# Substitutions in a minibinder against a Bacillus group-specific protein

The target is a group-specific protein from Bacillus.

Target sequence: MTNNHEFINLALDCEHIIKHNIPSNPDDAKRYHLMLDELKGLRMTIKSNQLNDKLYYLSITQMLEKDDPEEVLQVVLKLNTFYCNYCQNV

Starting binder sequence: LPPLTKKEAEEAKKELEEIVKKAGLKDVKIVVVDNNDFYVLMKKKDEKEVEKIAGELIAVVSAYAEKKPANIHFLKIGQ

Computed backbone of the complex, before any changes:
Amino acid sequence: MTNNHEFINLALDCEHIIKHNIPSNPDDAKRYHLMLDELKGLRMTIKSNQLNDKLYYLSITQMLEKDDPEEVLQVVLKLNTFYCNYCQNV
Amino acid sequence: LPPLTKKEAEEAKKELEEIVKKAGLKDVKIVVVDNNDFYVLMKKKDEKEVEKIAGELIAVVSAYAEKKPANIHFLKIGQ
Repeated sequence: MTNNHEFINLALDCEHIIKHNIPSNPDDAKRYHLMLDELKGLRMTIKSNQLNDKLYYLSITQMLEKDDPEEVLQVVLKLNTFYCNYCQNV
Repeated sequence: LPPLTKKEAEEAKKELEEIVKKAGLKDVKIVVVDNNDFYVLMKKKDEKEVEKIAGELIAVVSAYAEKKPANIHFLKIGQ
């Protein structure tokens, strides 16, 4: 399995977890839907080999908040760790 | 090299949390991914204060990293 395939699988895991944790607060729900849109964009970008490799960390990490559910933090940060270790070019 | 055990990662996390608590940084959160990657989550407003304690936080993780893979990340988050 290639690094791009594993990144896509991790991004799908993020989407699954985020979908099942959408808050009732409208502003937070909007943020979660924007995170889902970002993840879908990342999957499309990596399929075309156009992922921006000049970023130190994924832009979606800036959308996290301290009080997000632990499983949301874990799965998004796991995706970011994989990006940093295997997808980021030198 | 094998990764940190769950027990070792929890111990390191608690050491990091204590440093953050002593610095009075209530909005900073420590998250450990796969027992190896220690995330210091901070708001933009706290970046300068985190910089003041970054050496202490790095030293904790570095002590564990002498024998096993361990990394620290300083990550700005929303809100």

All structures and binding effects are computed rather than measured, and may be mistaken.

## 1. Lysine 76 to isoleucine

Engineered into the starting binder, lysine 76 to isoleucine is predicted to preserve binding. Either side chain at this third-strand position only grazes target Thr61 and Gln62, so the interface is essentially unchanged. The starting design remains the best design so far.

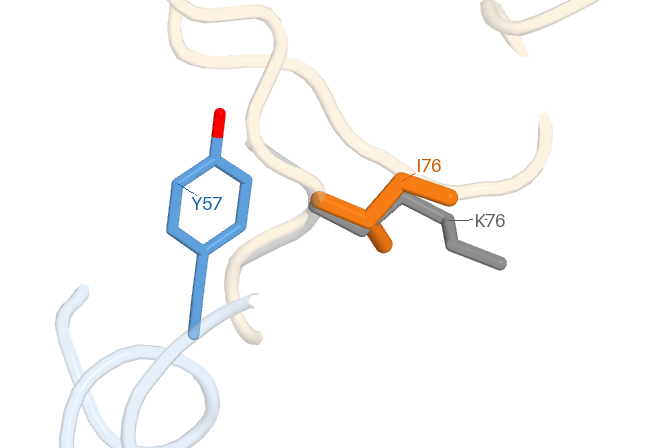
Binder lysine 76 to isoleucine near target Tyr57, with the old side chain in gray, the new one in orange and the target residue in blue. These views use one predicted model apiece and draw its polar contacts as dashes; the discussion ignores those that don't recur across predictions.

## 2. Aspartate 34 to glutamate

In the computational screen, aspartate 34 to glutamate leaves predicted binding about the same. The original loop residue scarcely reaches target Lys78, whereas the longer glutamate rests against it and forms a salt bridge. Exposure to water may limit the value of this charge pair, and the substitution is not kept.

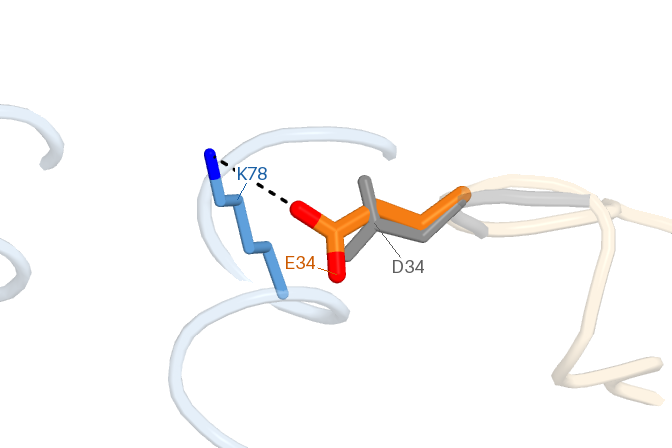
Binder aspartate 34 to glutamate, beside target Lys78.

## 3. Methionine 42 to phenylalanine

By the model's reckoning, the methionine 42 to phenylalanine mutant binds about as well as the best design so far. Neither residue at this second-strand position contacts the target consistently. Binder Lys29 loses its hydrogen bond to the target Lys66 backbone and binder Gln79 leaves target Glu65, at no evident cost. Methionine stays.

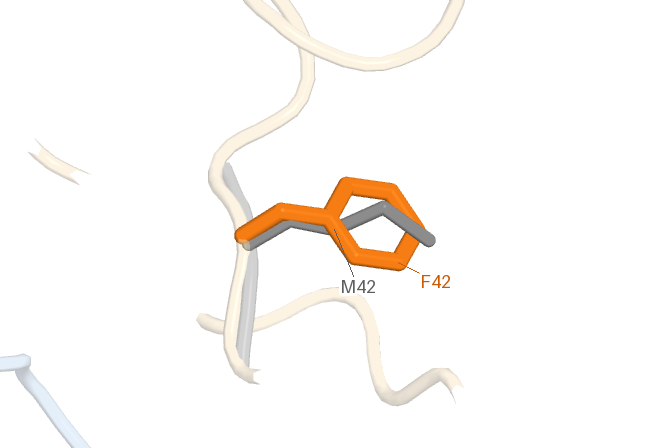
Binder methionine 42 to phenylalanine, with no target residue close enough to draw.

## 4. Lysine 76 to methionine

Compared with the best design so far, lysine 76 to methionine has a negative computed effect on binding. Like lysine, methionine only brushes target Thr61 and Gln62, while binder Tyr39 gains a hydrogen bond to the target Thr81 backbone. These contacts do not explain the decline, and the substitution is dropped.

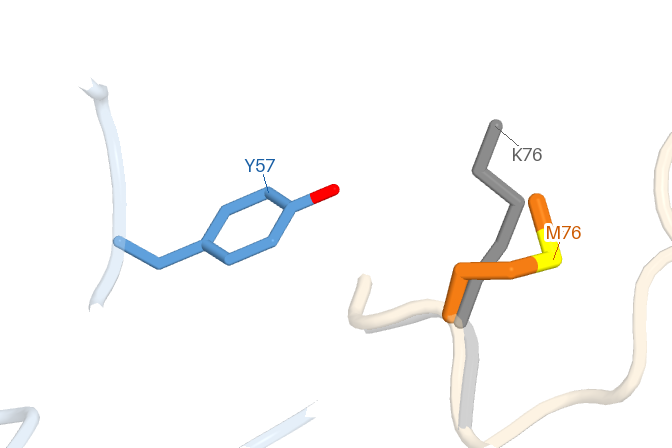
Binder lysine 76 to methionine, near target Tyr57.

## 5. Glutamine 79 to arginine

Against the best design so far, glutamine 79 to arginine likely ties on predicted binding. The binder's terminal glutamine lies against target Glu65, whereas arginine finds no lasting partner despite its complementary charge. The original contact therefore seems to contribute little. Glutamine is retained.

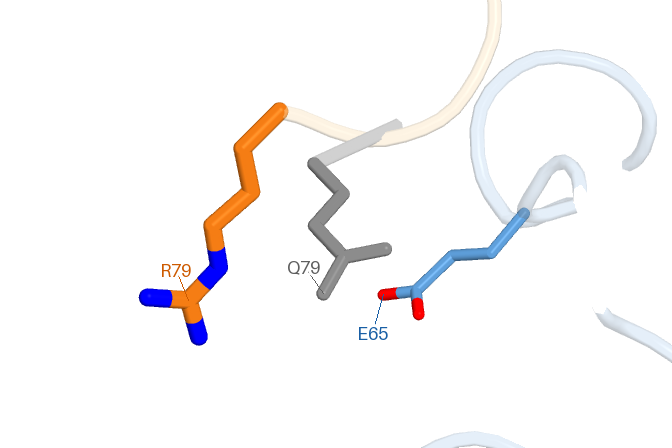
Binder glutamine 79 to arginine, with target Glu65.

## 6. Lysine 76 to leucine

Introducing lysine 76 to leucine tightens predicted binding. Leucine remains at the fringe of target Thr61 and Gln62, while binder Gln79 exchanges its contact with target Glu65 for a hydrogen bond between its backbone and that of target Gln62.

The benefit may come indirectly from the placement of the binder's tail. Hydrophobicity alone cannot account for it, since isoleucine is neutral here and methionine unfavorable. This mutant becomes the best design so far.

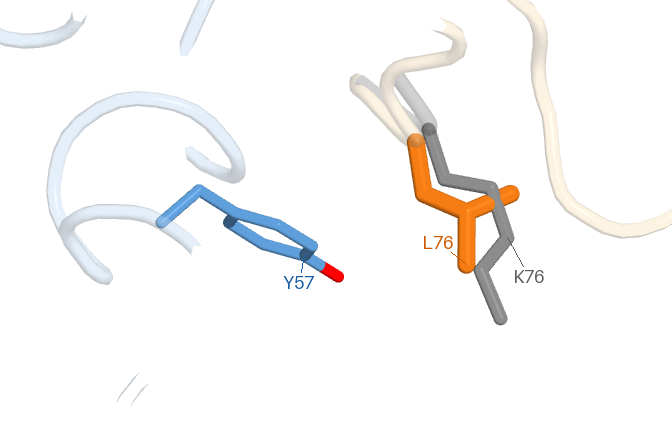
Binder lysine 76 to leucine, near target Tyr57.

## 7. Substitutions at positions 26, 41 and 75

Together, lysine 26 to phenylalanine, leucine 41 to isoleucine and leucine 75 to histidine are predicted to weaken binding greatly. Each binder position keeps its neighbors: loop residue 26 grazes target Lys66, residue 41 on the second strand meets target Leu77, and residue 75 on the third meets target Tyr57 and Thr61.

Elsewhere, binder Val33 leaves target Leu77, and binder Lys29 and Tyr39 lose hydrogen bonds to target Lys66 and Asn80, respectively. Gains such as a salt bridge from binder Lys13 to target Glu70 apparently fail to compensate. The more polar histidine may fit poorly, but its effect is not isolated. None of the substitutions is kept.

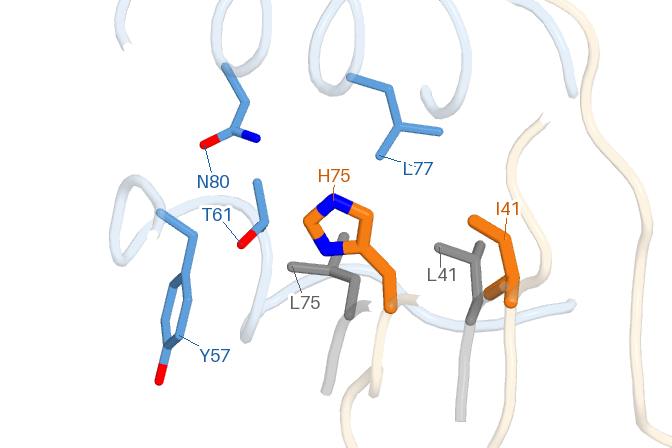
Binder leucine 75 to histidine and leucine 41 to isoleucine, with target Tyr57, Thr61, Leu77 and Asn80.

## 8. Lysine 29 to isoleucine

The model rates the lysine 29 to isoleucine mutant a much weaker binder than the best design so far. From the first strand, lysine forms a salt bridge with target Glu70, donates a hydrogen bond to the target Lys66 backbone and lies along target Lys66 and Leu73. Isoleucine keeps only the packing against Lys66.

Although binder Asp27 and Val31 gain contacts, the site appears to need lysine's combination of a long hydrocarbon stem and a charged tip. Lysine stays.

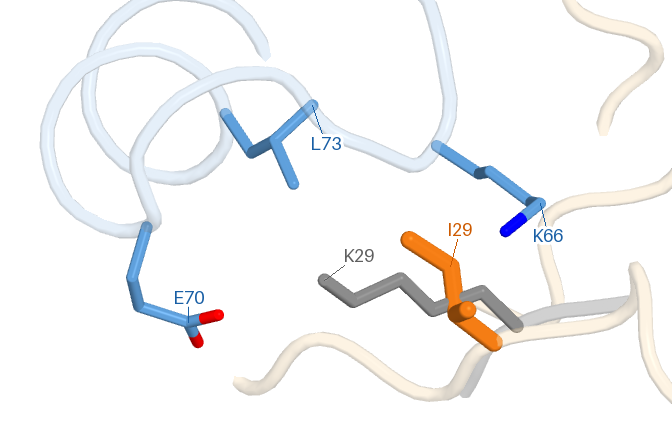
Binder lysine 29 to isoleucine, with target Lys66, Glu70 and Leu73.

## 9. Substitutions at positions 26, 39 and 79

For lysine 26 to isoleucine, tyrosine 39 to tryptophan and glutamine 79 to lysine, the computed effect on binding is strongly negative. On the binder's second strand, Trp39 still covers target Leu77 but lacks tyrosine's hydrogen bonds to target Asn80 and Thr81. Binder residue 79 loses its backbone bond and packing with target Gln62, while residue 26 stays peripheral.

Removal of the tyrosine hydroxyl is a plausible cause, though the substitutions cannot be separated. The mutant is discarded.

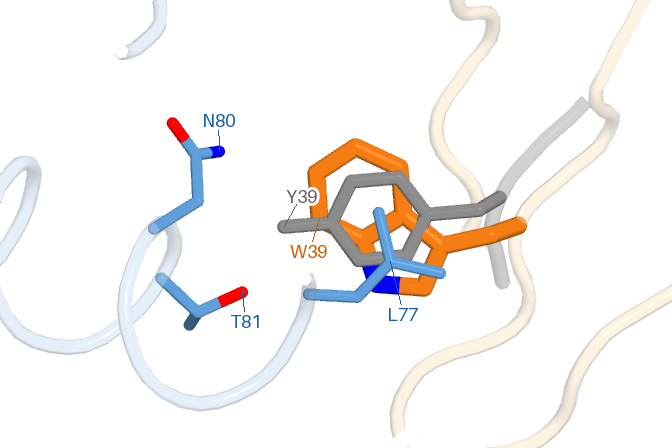
Binder tyrosine 39 to tryptophan, with target Leu77, Asn80 and Thr81.

## 10. Isoleucine 77 to lysine

Against the best design so far, isoleucine 77 to lysine is expected to lose heavily on binding. In the binder's terminal loop, isoleucine nestles against target Leu64, Glu65 and Lys66. Lysine instead meets target Gln62, hydrogen bonds to the target Leu64 backbone and forms a salt bridge with target Glu65.

Meanwhile, binder Gly78 loses its pairing with the backbone of target Gln62 and Leu64. Isoleucine probably holds the tail in a register that the new polar contacts cannot replace, and it is retained.

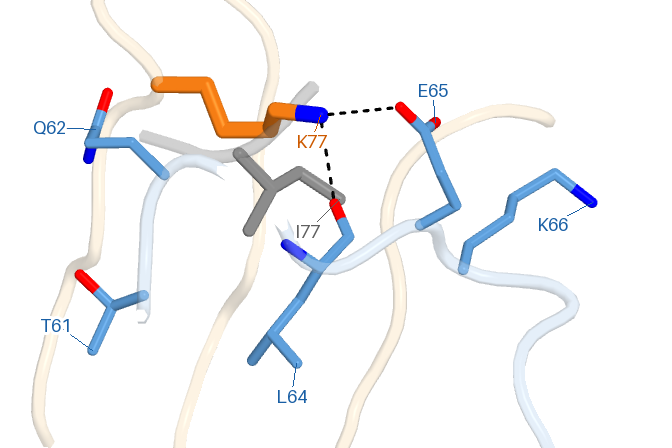
Binder isoleucine 77 to lysine, with target Thr61, Gln62, Leu64, Glu65 and Lys66.

## 11. Leucine 75 to lysine

Engineered into the best design so far, leucine 75 to lysine sharply loosens predicted binding. Leucine sits against target Tyr57 and Thr61, but lysine abandons them and only skims target Leu77 and Asn80. Binder Tyr39 also loses its hydrogen bond to target Asn80. The patch formed by the aromatic ring and threonine seems to prefer a nonpolar partner, and leucine stays.

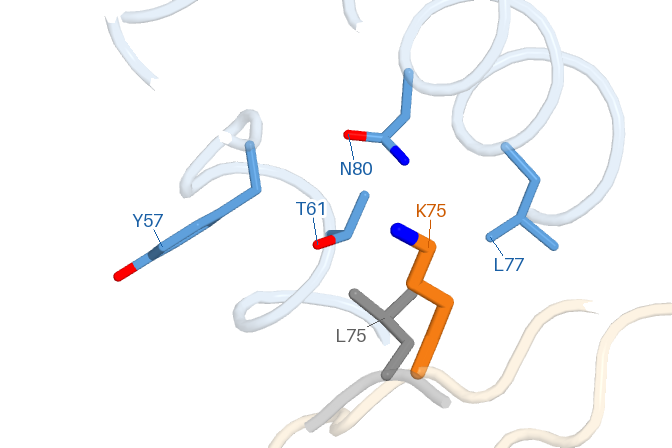
Binder leucine 75 to lysine, with target Tyr57, Thr61, Leu77 and Asn80.

## 12. Substitutions at positions 7, 59 and 73

In the screen, lysine 7 to glutamate, alanine 59 to glycine and histidine 73 to arginine are together predicted to strengthen binding. Binder positions 7 and 59 lie in helices and have no stable target contact before or after. On the third strand, His73 also has none, but Arg73 reaches target Tyr57 and Cys84 and hydrogen bonds to target Asn85.

New hydrogen bonds also join binder Asp37 to target Thr81 and the binder Phe74 backbone to target Tyr57. Arginine's length and polar tip plausibly extend the interface, although it is not tested alone. All three substitutions are carried forward.

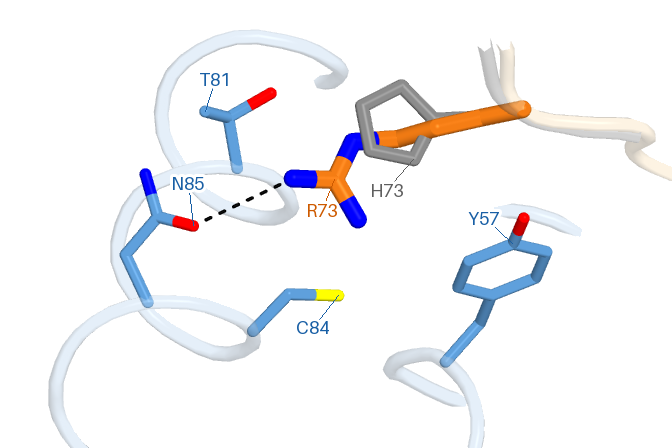
Binder histidine 73 to arginine, with target Tyr57, Thr81, Cys84 and Asn85.

## 13. Aspartate 37 to asparagine

As modelled, the aspartate 37 to asparagine mutant is about as good a binder as the best design so far. The similarly sized amide on the second strand still touches target Thr81 but loses the hydrogen bond to it. Neither that bond nor the charge appears critical. Aspartate remains.

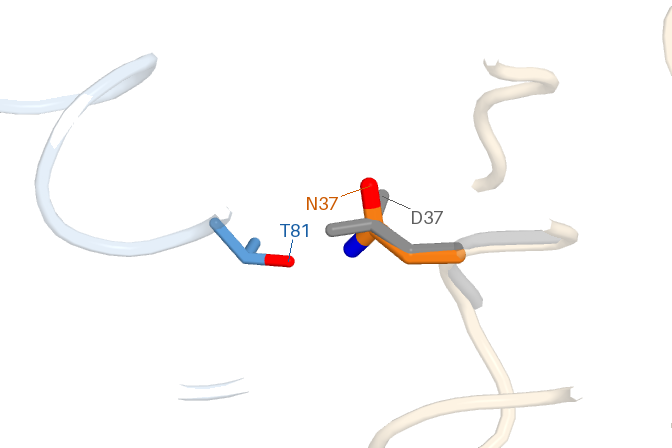
Binder aspartate 37 to asparagine, beside target Thr81.

## 14. Substitutions at positions 39, 74 and 76

Combining tyrosine 39 to isoleucine, phenylalanine 74 to leucine and leucine 76 to phenylalanine gives a strongly negative computed outcome for binding. Binder Ile39 keeps contact with target Leu77 but cannot supply tyrosine's hydrogen bonds to target Leu77, Asn80 and Thr81. Target Tyr57 loses its bond to the backbone of binder residue 74 and its packing with binder Arg73, while binder Phe76 makes only glancing contacts.

Disruption at either site could contribute, and the mutant is set aside.

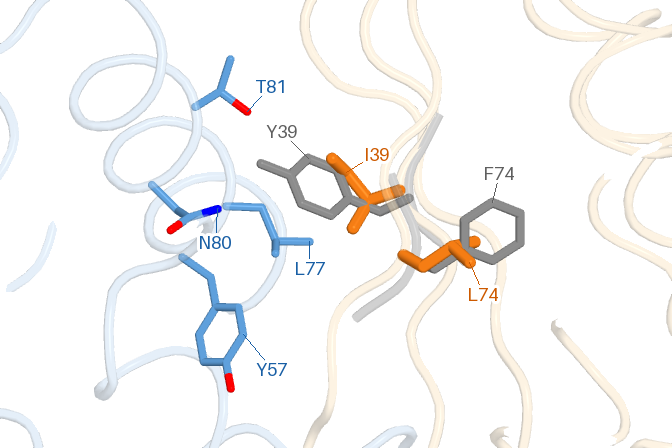
Binder tyrosine 39 to isoleucine and phenylalanine 74 to leucine, with target Tyr57, Leu77, Asn80 and Thr81.

## 15. Glutamate 66 to isoleucine

Binder glutamate 66 to isoleucine likely ties with the best design so far on predicted binding. This second-helix position makes no persistent target contact with either side chain, consistent with its tolerance of such different chemistry. The substitution is not adopted.

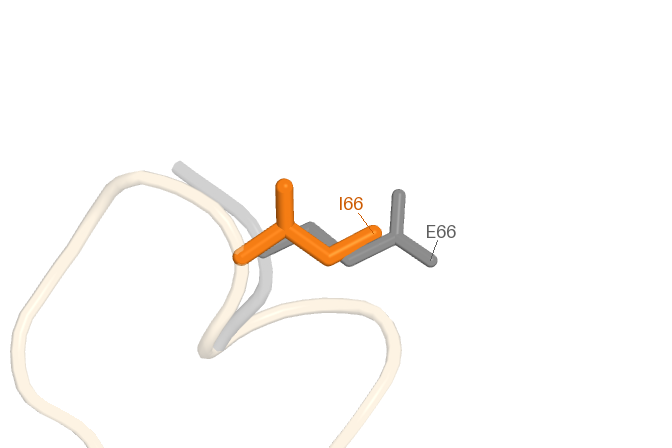
Binder glutamate 66 to isoleucine, with no target residue near enough to show.

## 16. Valine 33 to tryptophan

Placed in the best design so far, valine 33 to tryptophan greatly loosens predicted binding. Valine on the first strand fits against target Leu77 and Lys78. The mutant cannot be placed reliably on the target, so its contacts are unknown. The bulky indole may keep the strand from approaching the target helix. Valine is retained.

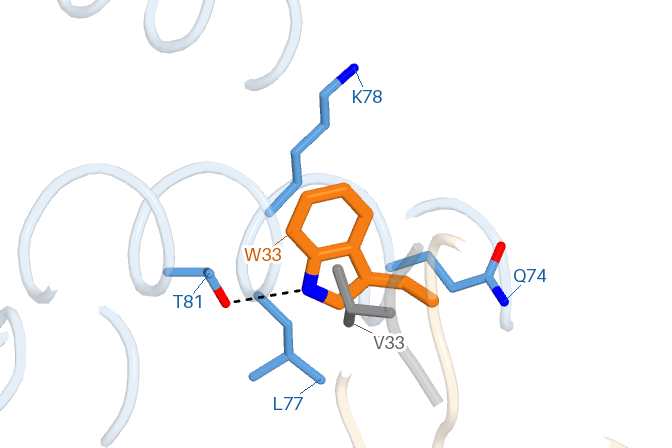
Binder valine 33 to tryptophan, with target Gln74, Leu77, Lys78 and Thr81.

## 17. Valine 33 to phenylalanine

The screen predicts that valine 33 to phenylalanine weakens binding severely. The ring keeps valine's partners and adds target Gln74 and Thr81. However, binder Asp37 loses its hydrogen bond to target Thr81, and binder Tyr39 loses those to the backbone of target Leu77 and Thr81.

Together with the tryptophan result, this suggests that bulk here disturbs the surrounding fit even when it adds contacts. Valine again stays.

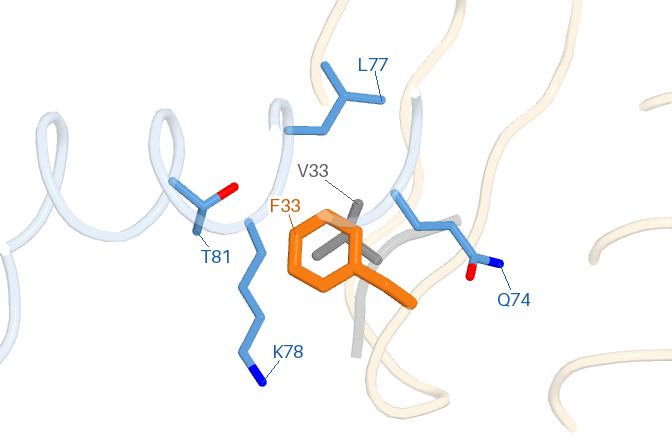
Binder valine 33 to phenylalanine, with target Gln74, Leu77, Lys78 and Thr81.

## 18. Substitutions at positions 27, 29 and 75

By the model's reckoning, aspartate 27 to glutamate, lysine 29 to glutamine and leucine 75 to histidine yield a far weaker binder. Binder loop residue 27 still only brushes target Lys66. Binder Gln29 keeps lysine's interactions with target Lys66 but loses target Leu73 and the salt bridge to target Glu70. Binder His75 hydrogen bonds to target Tyr57 but leaves target Thr61.

These losses echo the single substitutions at positions 29 and 75, though their shares here are unresolved. None is kept.

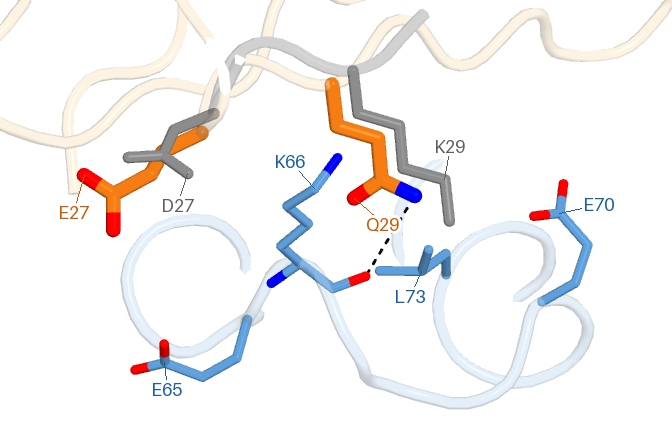
Binder lysine 29 to glutamine and aspartate 27 to glutamate, with target Glu65, Lys66, Glu70 and Leu73.

## 19. Leucine 1 to glutamine

Against the best design so far, leucine 1 to glutamine likely wins on predicted binding. Neither residue at the binder's amino terminus engages the target steadily. At the other end of the chain, binder Gln79 leaves target Glu65 and regains packing and a backbone hydrogen bond with target Gln62. That shift may help, but the contacts do not explain how the substitution would cause it. Glutamine is carried forward.

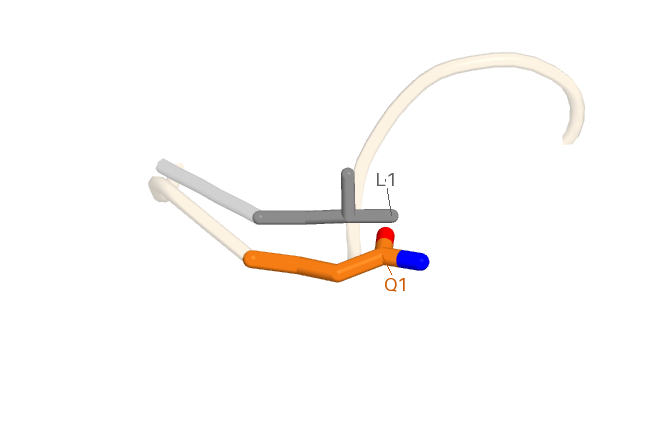
Binder leucine 1 to glutamine, with no target residue close enough to draw.

## The final design and what the predictions favor

The best design overall combines leucine 1 to glutamine, lysine 7 to glutamate, alanine 59 to glycine, histidine 73 to arginine and lysine 76 to leucine. It is predicted to bind far better than the starting design, with a confidently modelled interface.

Final binder sequence: QPPLTKEEAEEAKKELEEIVKKAGLKDVKIVVVDNNDFYVLMKKKDEKEVEKIAGELIGVVSAYAEKKPANIRFLLIGQ

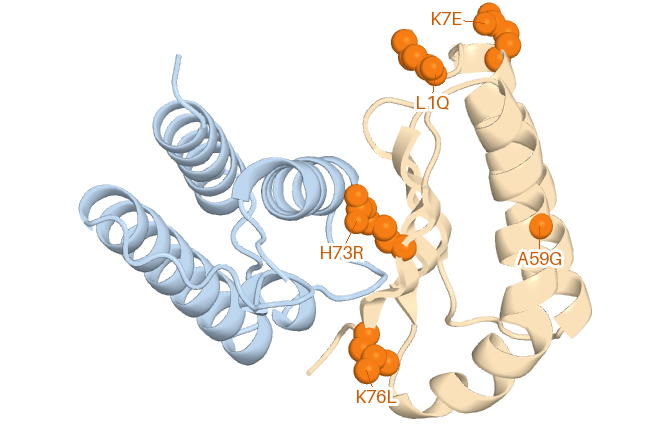
The final complex, with the target in pale blue, the binder in pale orange and side chains that differ from the start as orange spheres.

The predictions favor a binder that lays its strands across the target's helices and covers target Leu77 with compact nonpolar side chains, binder Val31 and Val33. Alongside them, binder Tyr39 supplies both a ring for packing and a hydroxyl for target Asn80 and Thr81. Long, positive side chains appear to suit the edges: binder Lys29 at target Glu70 and, with less direct evidence, binder Arg73 at target Tyr57, Cys84 and Asn85.

Aliphatic residues are favored at binder position 75, against target Tyr57 and Thr61, and at position 77, where isoleucine appears to support backbone pairing with target Gln62 and Leu64. Leucine is preferred at binder position 76 despite little direct contact.

On the binder, the predictions argue against aromatic bulk at 33, lysine at 75 or 77, and loss of the positive charge at 29. Replacing Tyr39 also looks risky, though it is tested only in combinations. An added salt bridge or extra packing brings no predicted benefit in these mutants when it displaces the hydrogen bonds to the target's backbone.